# A nanobody against a heavy-metal-associated domain

Our target is a heavy-metal-associated domain-containing protein from Bacteroidota.

Target sequence: MRCLFFILLASSCSLGYCQKNKFDTLFIQTSALCQDCKQRIESSLNNQRGVKYAELDLDTKVAICVYRPAKNTASCLRLAVAKVGYDADDVKAYPEAVLLLPKCCQPGGH

Starting nanobody, numbered sequentially like the target: QVQLQESGGGLVQPGGSLRLSCAASGTDLSKSSNGWYRQAPGKERELVASIFRAGGTIYAESVEGRFTISRDNVKNTLYLQMNSLKPEDTAMYYCRDWKTRSWGQGTQVTVSS

Computed backbone of the complex, before any changes:
């Protein structure tokens, strides 16, 4: 919900979303297991507003996201991963999304 | 033990050039994405340039067209070529290996007349 209506009233325009037009890097520890998991997570993150590039390292299961903090937040990017069925740091995968994953990508898979 | 050692900083006049190096040991930079960051006094550390495992690059708007990131996989070294330097580029410059999240100690770049 919060991420779908990212643009709230400008009355809360403090320095948060009025930040400079800079890039930042975000590291997200995920529950990715396989190449298909990598592709799903990267696709979800690369489709988020303000994300310039995202990649997942299968060795560490960490997604690295280069993004503009003026256009998105770490919380929303973690939610984007959780919504496609993977844990993202302390954010749990949406159970409905886990059930839609191929069996090999579910907990206990390869 | 992962170690990142930056070098090549110094004092330069506006319009000058510097080439920064980041020699890595204990990690293979070619199997990771890497970045150069900078921090001016009183400011937050900011991403300046990044090079991805597949070879793509991203630059901050303030440096695009003037800075070039590159990587020598044989020497396991990350570079930042900085041309047309401005006083606003004055900062401590750091490299970072994104797979290990390791930072170097930094090298100072000072651009002043």
């Amino acid at each position: 919900m919060r991420c779908l209506f990212f643009i709230l009233l400008a009355s809360s325009c403090s320095l948060g979303y009025c930040q400079k037009n800079k890039f930042d890097t975000l590291f997200i520890q995920t529950s990715a297991l396989c190449q298909d998991c990598k592709q799903r997570i990267e696709s979800s993150l690369n489709n988020q507003r303000g994300v310039k590039y995202a990649e997942l390292d299968l060795d560490t299961k960490v997604a690295i996201c280069v993004y503009r903090p003026a256009k998105n937040t770490a919380s929303c990017l973690r939610l984007a991963v959780a919504k496609v069925g993977y844990d993202a740091d302390d954010v749990k995968a949406y159970p409905e999304a886990v059930l839609l994953l191929p069996k090999c990508c579910q907990p206990g898979g390869h | 033990q992962v170690q990142l050692q930056e070098s090549g900083g110094g004092l330069v006049q506006p319009g000058g050039s510097l080439r920064l190096s980041c020699a890595a040991s204990g990690t293979d930079l070619s199997k990771s994405s890497n970045g150069w960051y900078r921090q001016a006094p009183g400011k937050e550390r900011e991403l300046v340039a990044s090079i991805f495992r597949a070879g793509g690059t991203i630059y901050a708007e303030s440096v695009e067209g003037r800075f070039t990131i590159s990587r020598d996989n044989v020497k396991n070294t990350l570079y930042l070529q900085m041309n047309s330097l401005k006083p606003e580029d004055t900062a401590m410059y750091y490299c970072r290996d994104w797979k290990t999240r390791s930072w170097g100690q930094g090298t100072q770049v000072t651009v002043s007349s």

Every structure and binding outcome here comes from computation, and none is measured.

## CDR3 and CDR1 at the target surface

We begin with W98I and K99Y in the binder's CDR3. W98 rests against the target's T25, F27, I64 and V66, while K99 touches T60 and forms salt bridges to D57 and D59. The predicted binding call is a large loss. The model cannot place this variant reliably. Tyrosine cannot make those salt bridges, which may matter, but the two replacements arrive together.

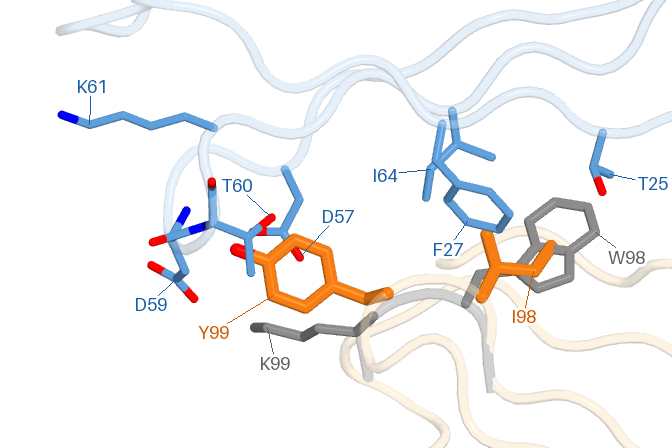
W98I and K99Y are overlaid on the parent's pose near target F27, D57 and D59, with old side chains gray, new ones orange and target residues blue. Only one of the repeated predictions is pictured each time, with dashes for its possible hydrogen bonds; a bond that most other predictions lack is treated as absent in the text.

Next, the binder is altered by S33Q, at a CDR1 serine that hydrogen-bonds to the target's E55. Its modelled grip is greatly loosened, and no dependable pose emerges. Glutamine can also hydrogen-bond, so I suspect it is simply too long for this spot.

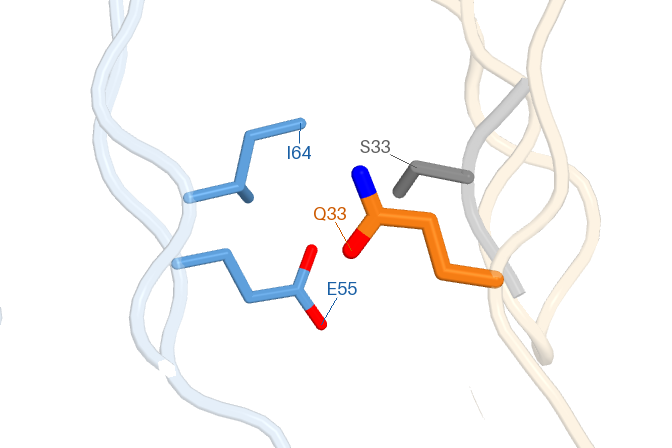
S33Q is shown beside target E55 and I64.

Our third trial combines I58G, W98F and R101G. I58, in CDR2, touches the target's F23, K52 and V66, while W98 and its CDR3 neighbor R101 both meet F27. Our calculations indicate that the combination strongly disfavors complex formation. The binder's placement becomes uncertain, perhaps because two glycines remove contact surface and add flexibility.

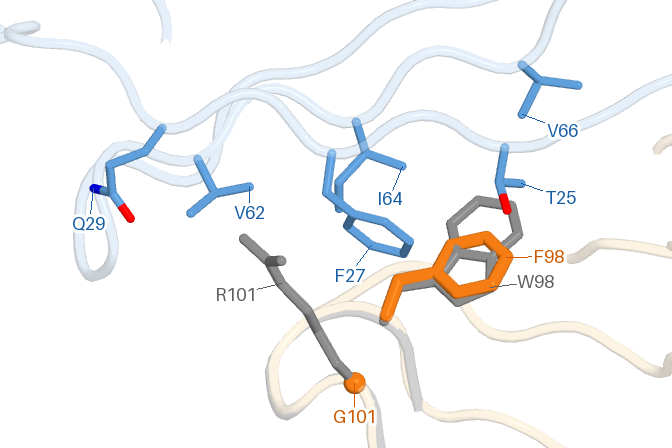
W98F and R101G are overlaid on the parent's pose near target F27, I64 and V66.

## CDR2 and CDR3 around Y53 and F27

Now take F52Y, R53K and R101K. In CDR2, F52 lies against the target's Y53 and V66, and R53 grazes E55; R101 leans on F27. In silico, these replacements should lower affinity sharply. Each looks conservative, yet the complex never settles, leaving no contacts to tell us which is responsible.

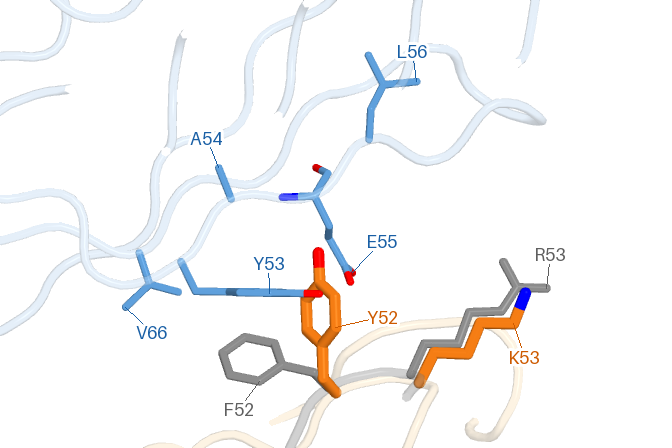
F52Y and R53K are overlaid on the parent's pose near target Y53, E55 and V66.

We return to W98F and R101G, both at the target's F27, this time keeping I58. What the pair produces is much weaker predicted binding. Again there is no trustworthy pose, so these two changes suffice without I58G, though we cannot separate them.

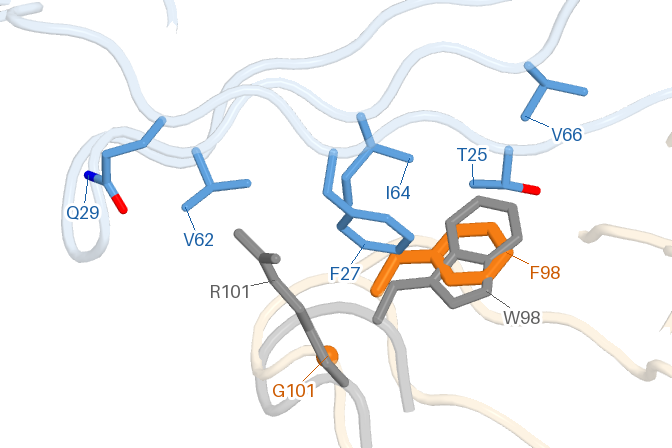
W98F and R101G are shown with target T25, F27, I64 and V66.

Then come R53Y, I58Y and R96Y. R53 brushes the target's E55, I58 meets F23, K52 and V66, and R96, in CDR3, rests on F27. The computed call is a heavy loss, with the binder's position unresolved. Three new rings may crowd the interface, and two positive charges disappear as well.

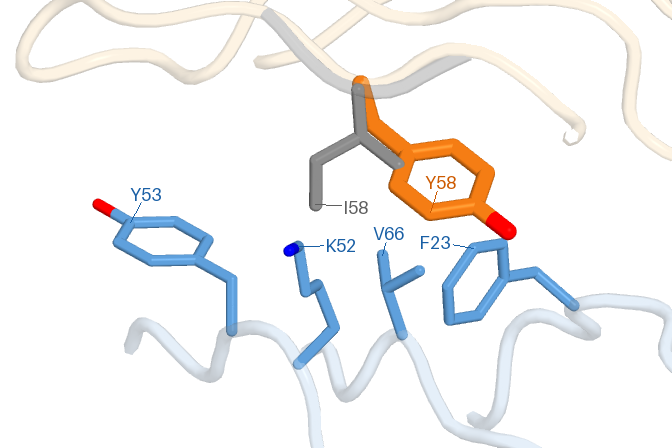
I58Y is overlaid on the parent's pose near target F23, K52 and V66.

Now the binder is altered by F52W, I58E and R101H. F52 and I58 flank the target's V66, and R101 touches F27. Its predicted grip is loosened severely. We get no credible complex; a larger ring and a carboxylate may both sit badly on this largely nonpolar patch.

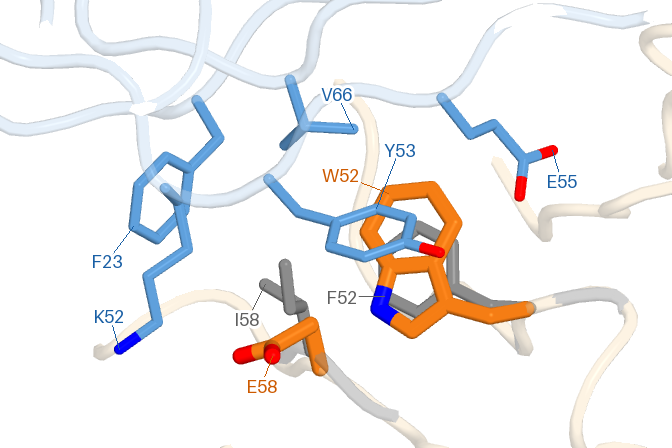
F52W and I58E are overlaid on the parent's pose near target F23, Y53 and V66.

Consider L29F, R53K and I58V. L29, in CDR1, has no lasting contact with the target, R53 skims E55, and I58 touches F23, K52 and V66. Our calculations indicate that this set favors complex formation, and it becomes the parent sequence.

F29 stays off the target, and V58 keeps the isoleucine's partners. K53 makes a backbone hydrogen bond to E55 and salt bridges to the target's D57 and D59. The binder's F52 adds contacts with E55 and I64, and its L47 with V66, while S33 loses its hydrogen bond. Better charge pairing and closer packing could explain the gain, but no single replacement earns the credit.

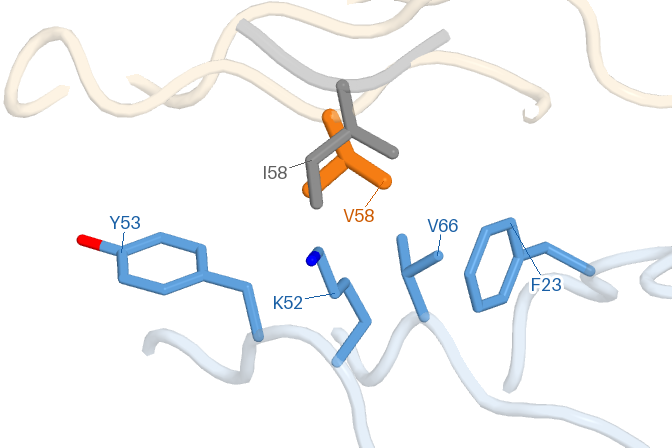
I58V is shown with target F23, K52, Y53 and V66.

From this parent we try S33I, Y59G and R96D. S33 now lightly touches the target's E55 and I64, Y59 in CDR2 grazes F23, and R96 lies on F27. In silico, affinity should fall steeply. No pose is convincing. Extra bulk at 33, a looser backbone at 59 and reversed charge at 96 are all suspects.

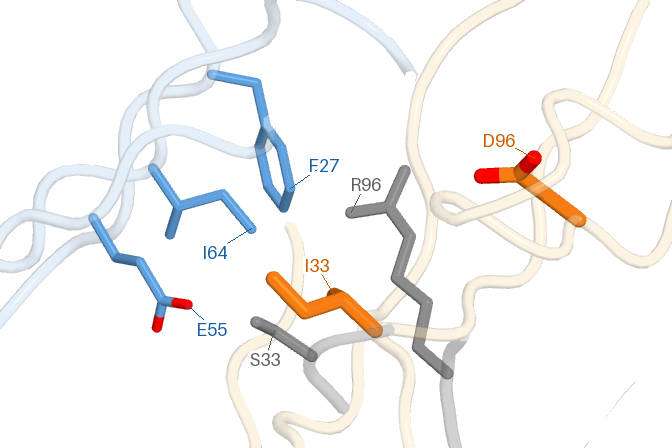
S33I and R96D are shown with target F27, E55 and I64.

The next trial is F52N, at the ring spanning the target's Y53, E55, I64 and V66. What it produces is weaker predicted binding, so the parent stays. Of those partners, asparagine keeps only Y53, adding a hydrogen bond to it. The binder's S33 regains its bond to E55 and K99 presses against D57 and D59, but L47 leaves V66, K53 loses its D59 bridge, and A54 loses a backbone bond to E55. The gains apparently cannot repay the ring's broad nonpolar contact.

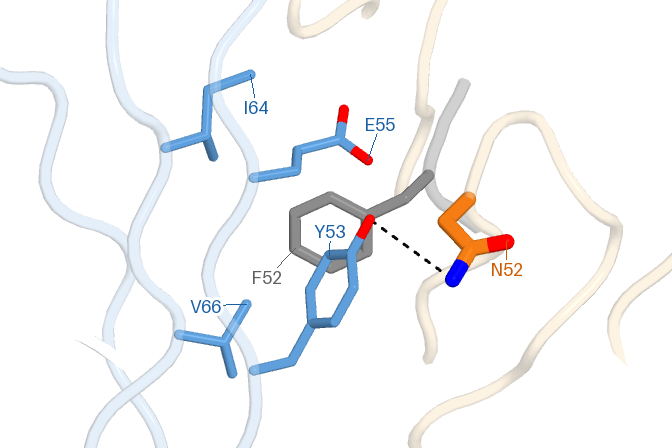
F52N is shown with target Y53, E55, I64 and V66.

## Around F27 and the acidic patch

Now for W98L, at the tryptophan covering the target's T25, F27, I64 and V66. The predicted call is a gain, and we carry it forward. Leucine keeps only F27 and I64, and the binder's K53 loses its bridge to D57, so the contacts do not explain the improvement. Leucine may just fit more comfortably. Isoleucine and phenylalanine were tried here only alongside other changes, so the comparison with them stays open.

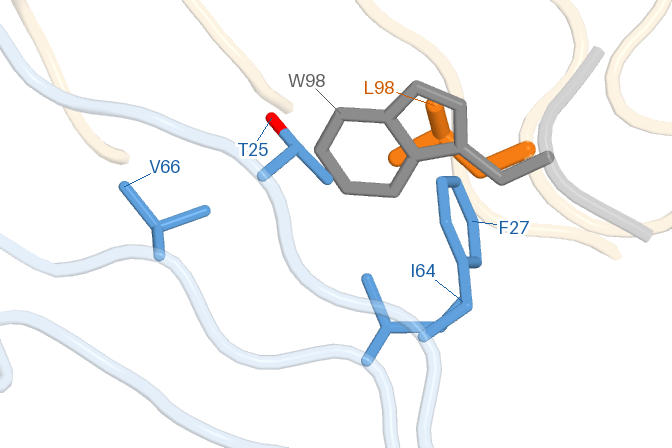
W98L is shown with target T25, F27, I64 and V66.

The binder is next altered by F52A, V58G and R101G. F52 spans the target's Y53, E55, I64 and V66; V58 meets F23, K52 and Y53; R101 meets F27. Its computed grip is drastically loosened. The model finds no reliable arrangement, probably because so much packing surface vanishes at once.

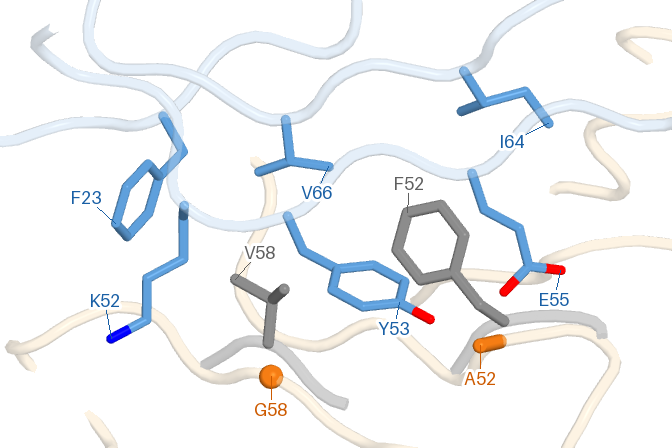
F52A and V58G are overlaid on the parent's pose near target K52, Y53 and V66.

Here is R96Y by itself, replacing an arginine that rests on the target's F27. Our calculations indicate that it strongly disfavors complex formation, leaving the pose in doubt. A flexible, cationic side chain may suit the face of that ring better than a rigid tyrosine does.

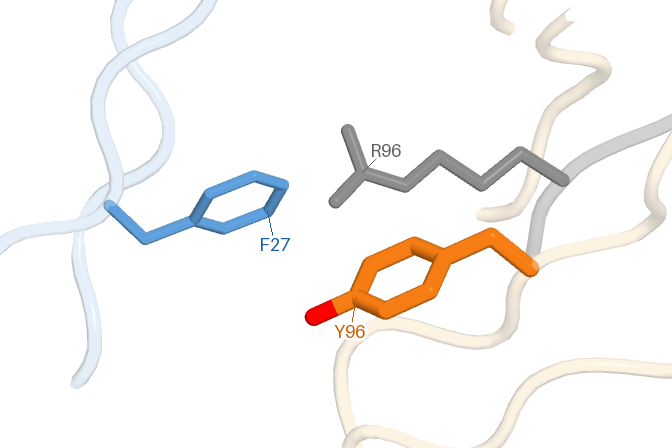
R96Y is shown beside target F27.

Next are K99Q and R101D. K99 bridges to the target's D57 and D59 and touches T60, while R101 lies against F27. In silico, the pair should lower affinity greatly. Q99 merely brushes T60, and D101 has no stable partner. The binder's K53 recovers its D57 bridge, but losing two positive charges and adding a negative one near an acidic patch probably outweighs that.

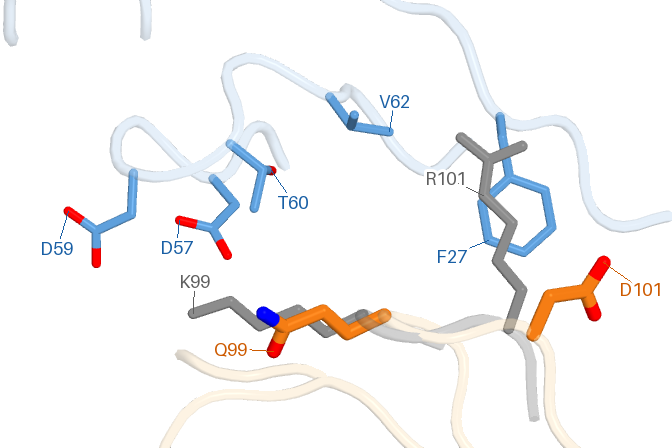
K99Q and R101D are shown with target F27, D57, D59 and T60.

## CDR2 beside K52 and Y53

We turn to N34L and G56K. N34, in CDR1, makes no regular contact with the target, and G56, in CDR2, only skims Y53. What the pair produces is tighter predicted binding, giving us a new parent sequence. K56 lies against Y53 and the binder's K99 adds packing with D57, though V58 leaves F23. Lysine's long chain may suit the tyrosine ring, but L34, still off the target, could help by shaping the binder.

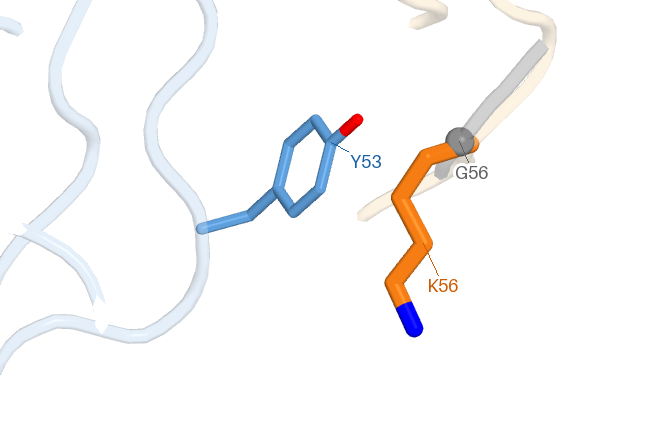
G56K is shown beside target Y53.

Now take F52N, V58D and R101M. F52 covers the target's Y53, E55, I64 and V66, V58 touches K52, and R101 meets F27. The predicted call is a large loss, with no well-defined complex. F52N was already unfavorable alone in an earlier parent, and the charge changes at 58 and 101 may compound it.

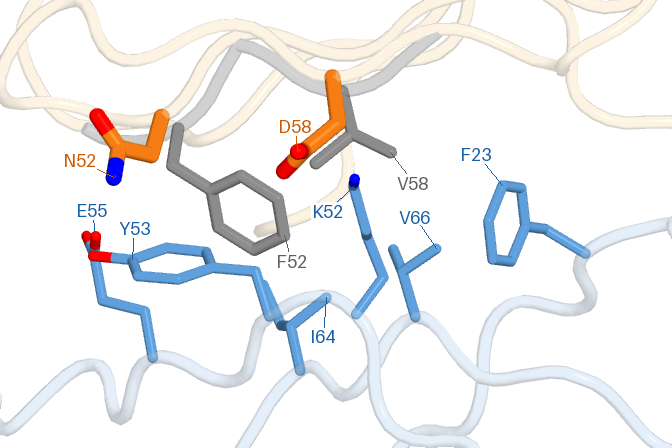
F52N and V58D are overlaid on the parent's pose near target K52, Y53 and V66.

## The interface as a whole

Our best design carries L29F, N34L, R53K, G56K, I58V and W98L. It has a confidently modelled interface and is predicted to bind far better than the starting nanobody.

Final sequence: QVQLQESGGGLVQPGGSLRLSCAASGTDFSKSSLGWYRQAPGKERELVASIFKAGKTVYAESVEGRFTISRDNVKNTLYLQMNSLKPEDTAMYYCRDLKTRSWGQGTQVTVSS

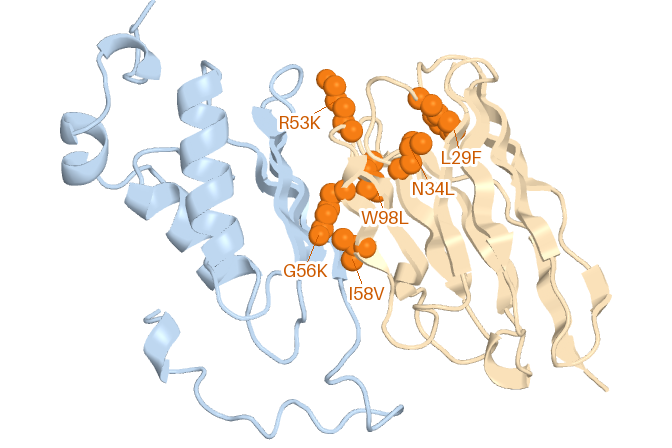
The final complex shows the target in pale blue and the binder in pale orange, with side chains changed from the start as orange spheres.

So what does this target want? On its strands, the predictions favor nonpolar cover: the binder's F52 across Y53, I64 and V66, and L98 against F27 and I64. They favor keeping R96 and R101 on F27, and K99 paired with the acidic D57 and D59. The evidence is firmest at 52, 96 and 98, each changed alone.

With less certainty, they favor lysines at binder positions 53 and 56 and a compact valine at 58. The backbone at 53 and 54 hydrogen-bonds to the target's E55. The framework contributes too, with Y37 bonding to the target's T25, L47 touching V66, and E61 engaging N21 and R68.

The predictions argue against enlarging S33, putting asparagine at 52 or tyrosine at 96, and combinations that strip positive charge from CDR3 or place glycine or an acid at 58.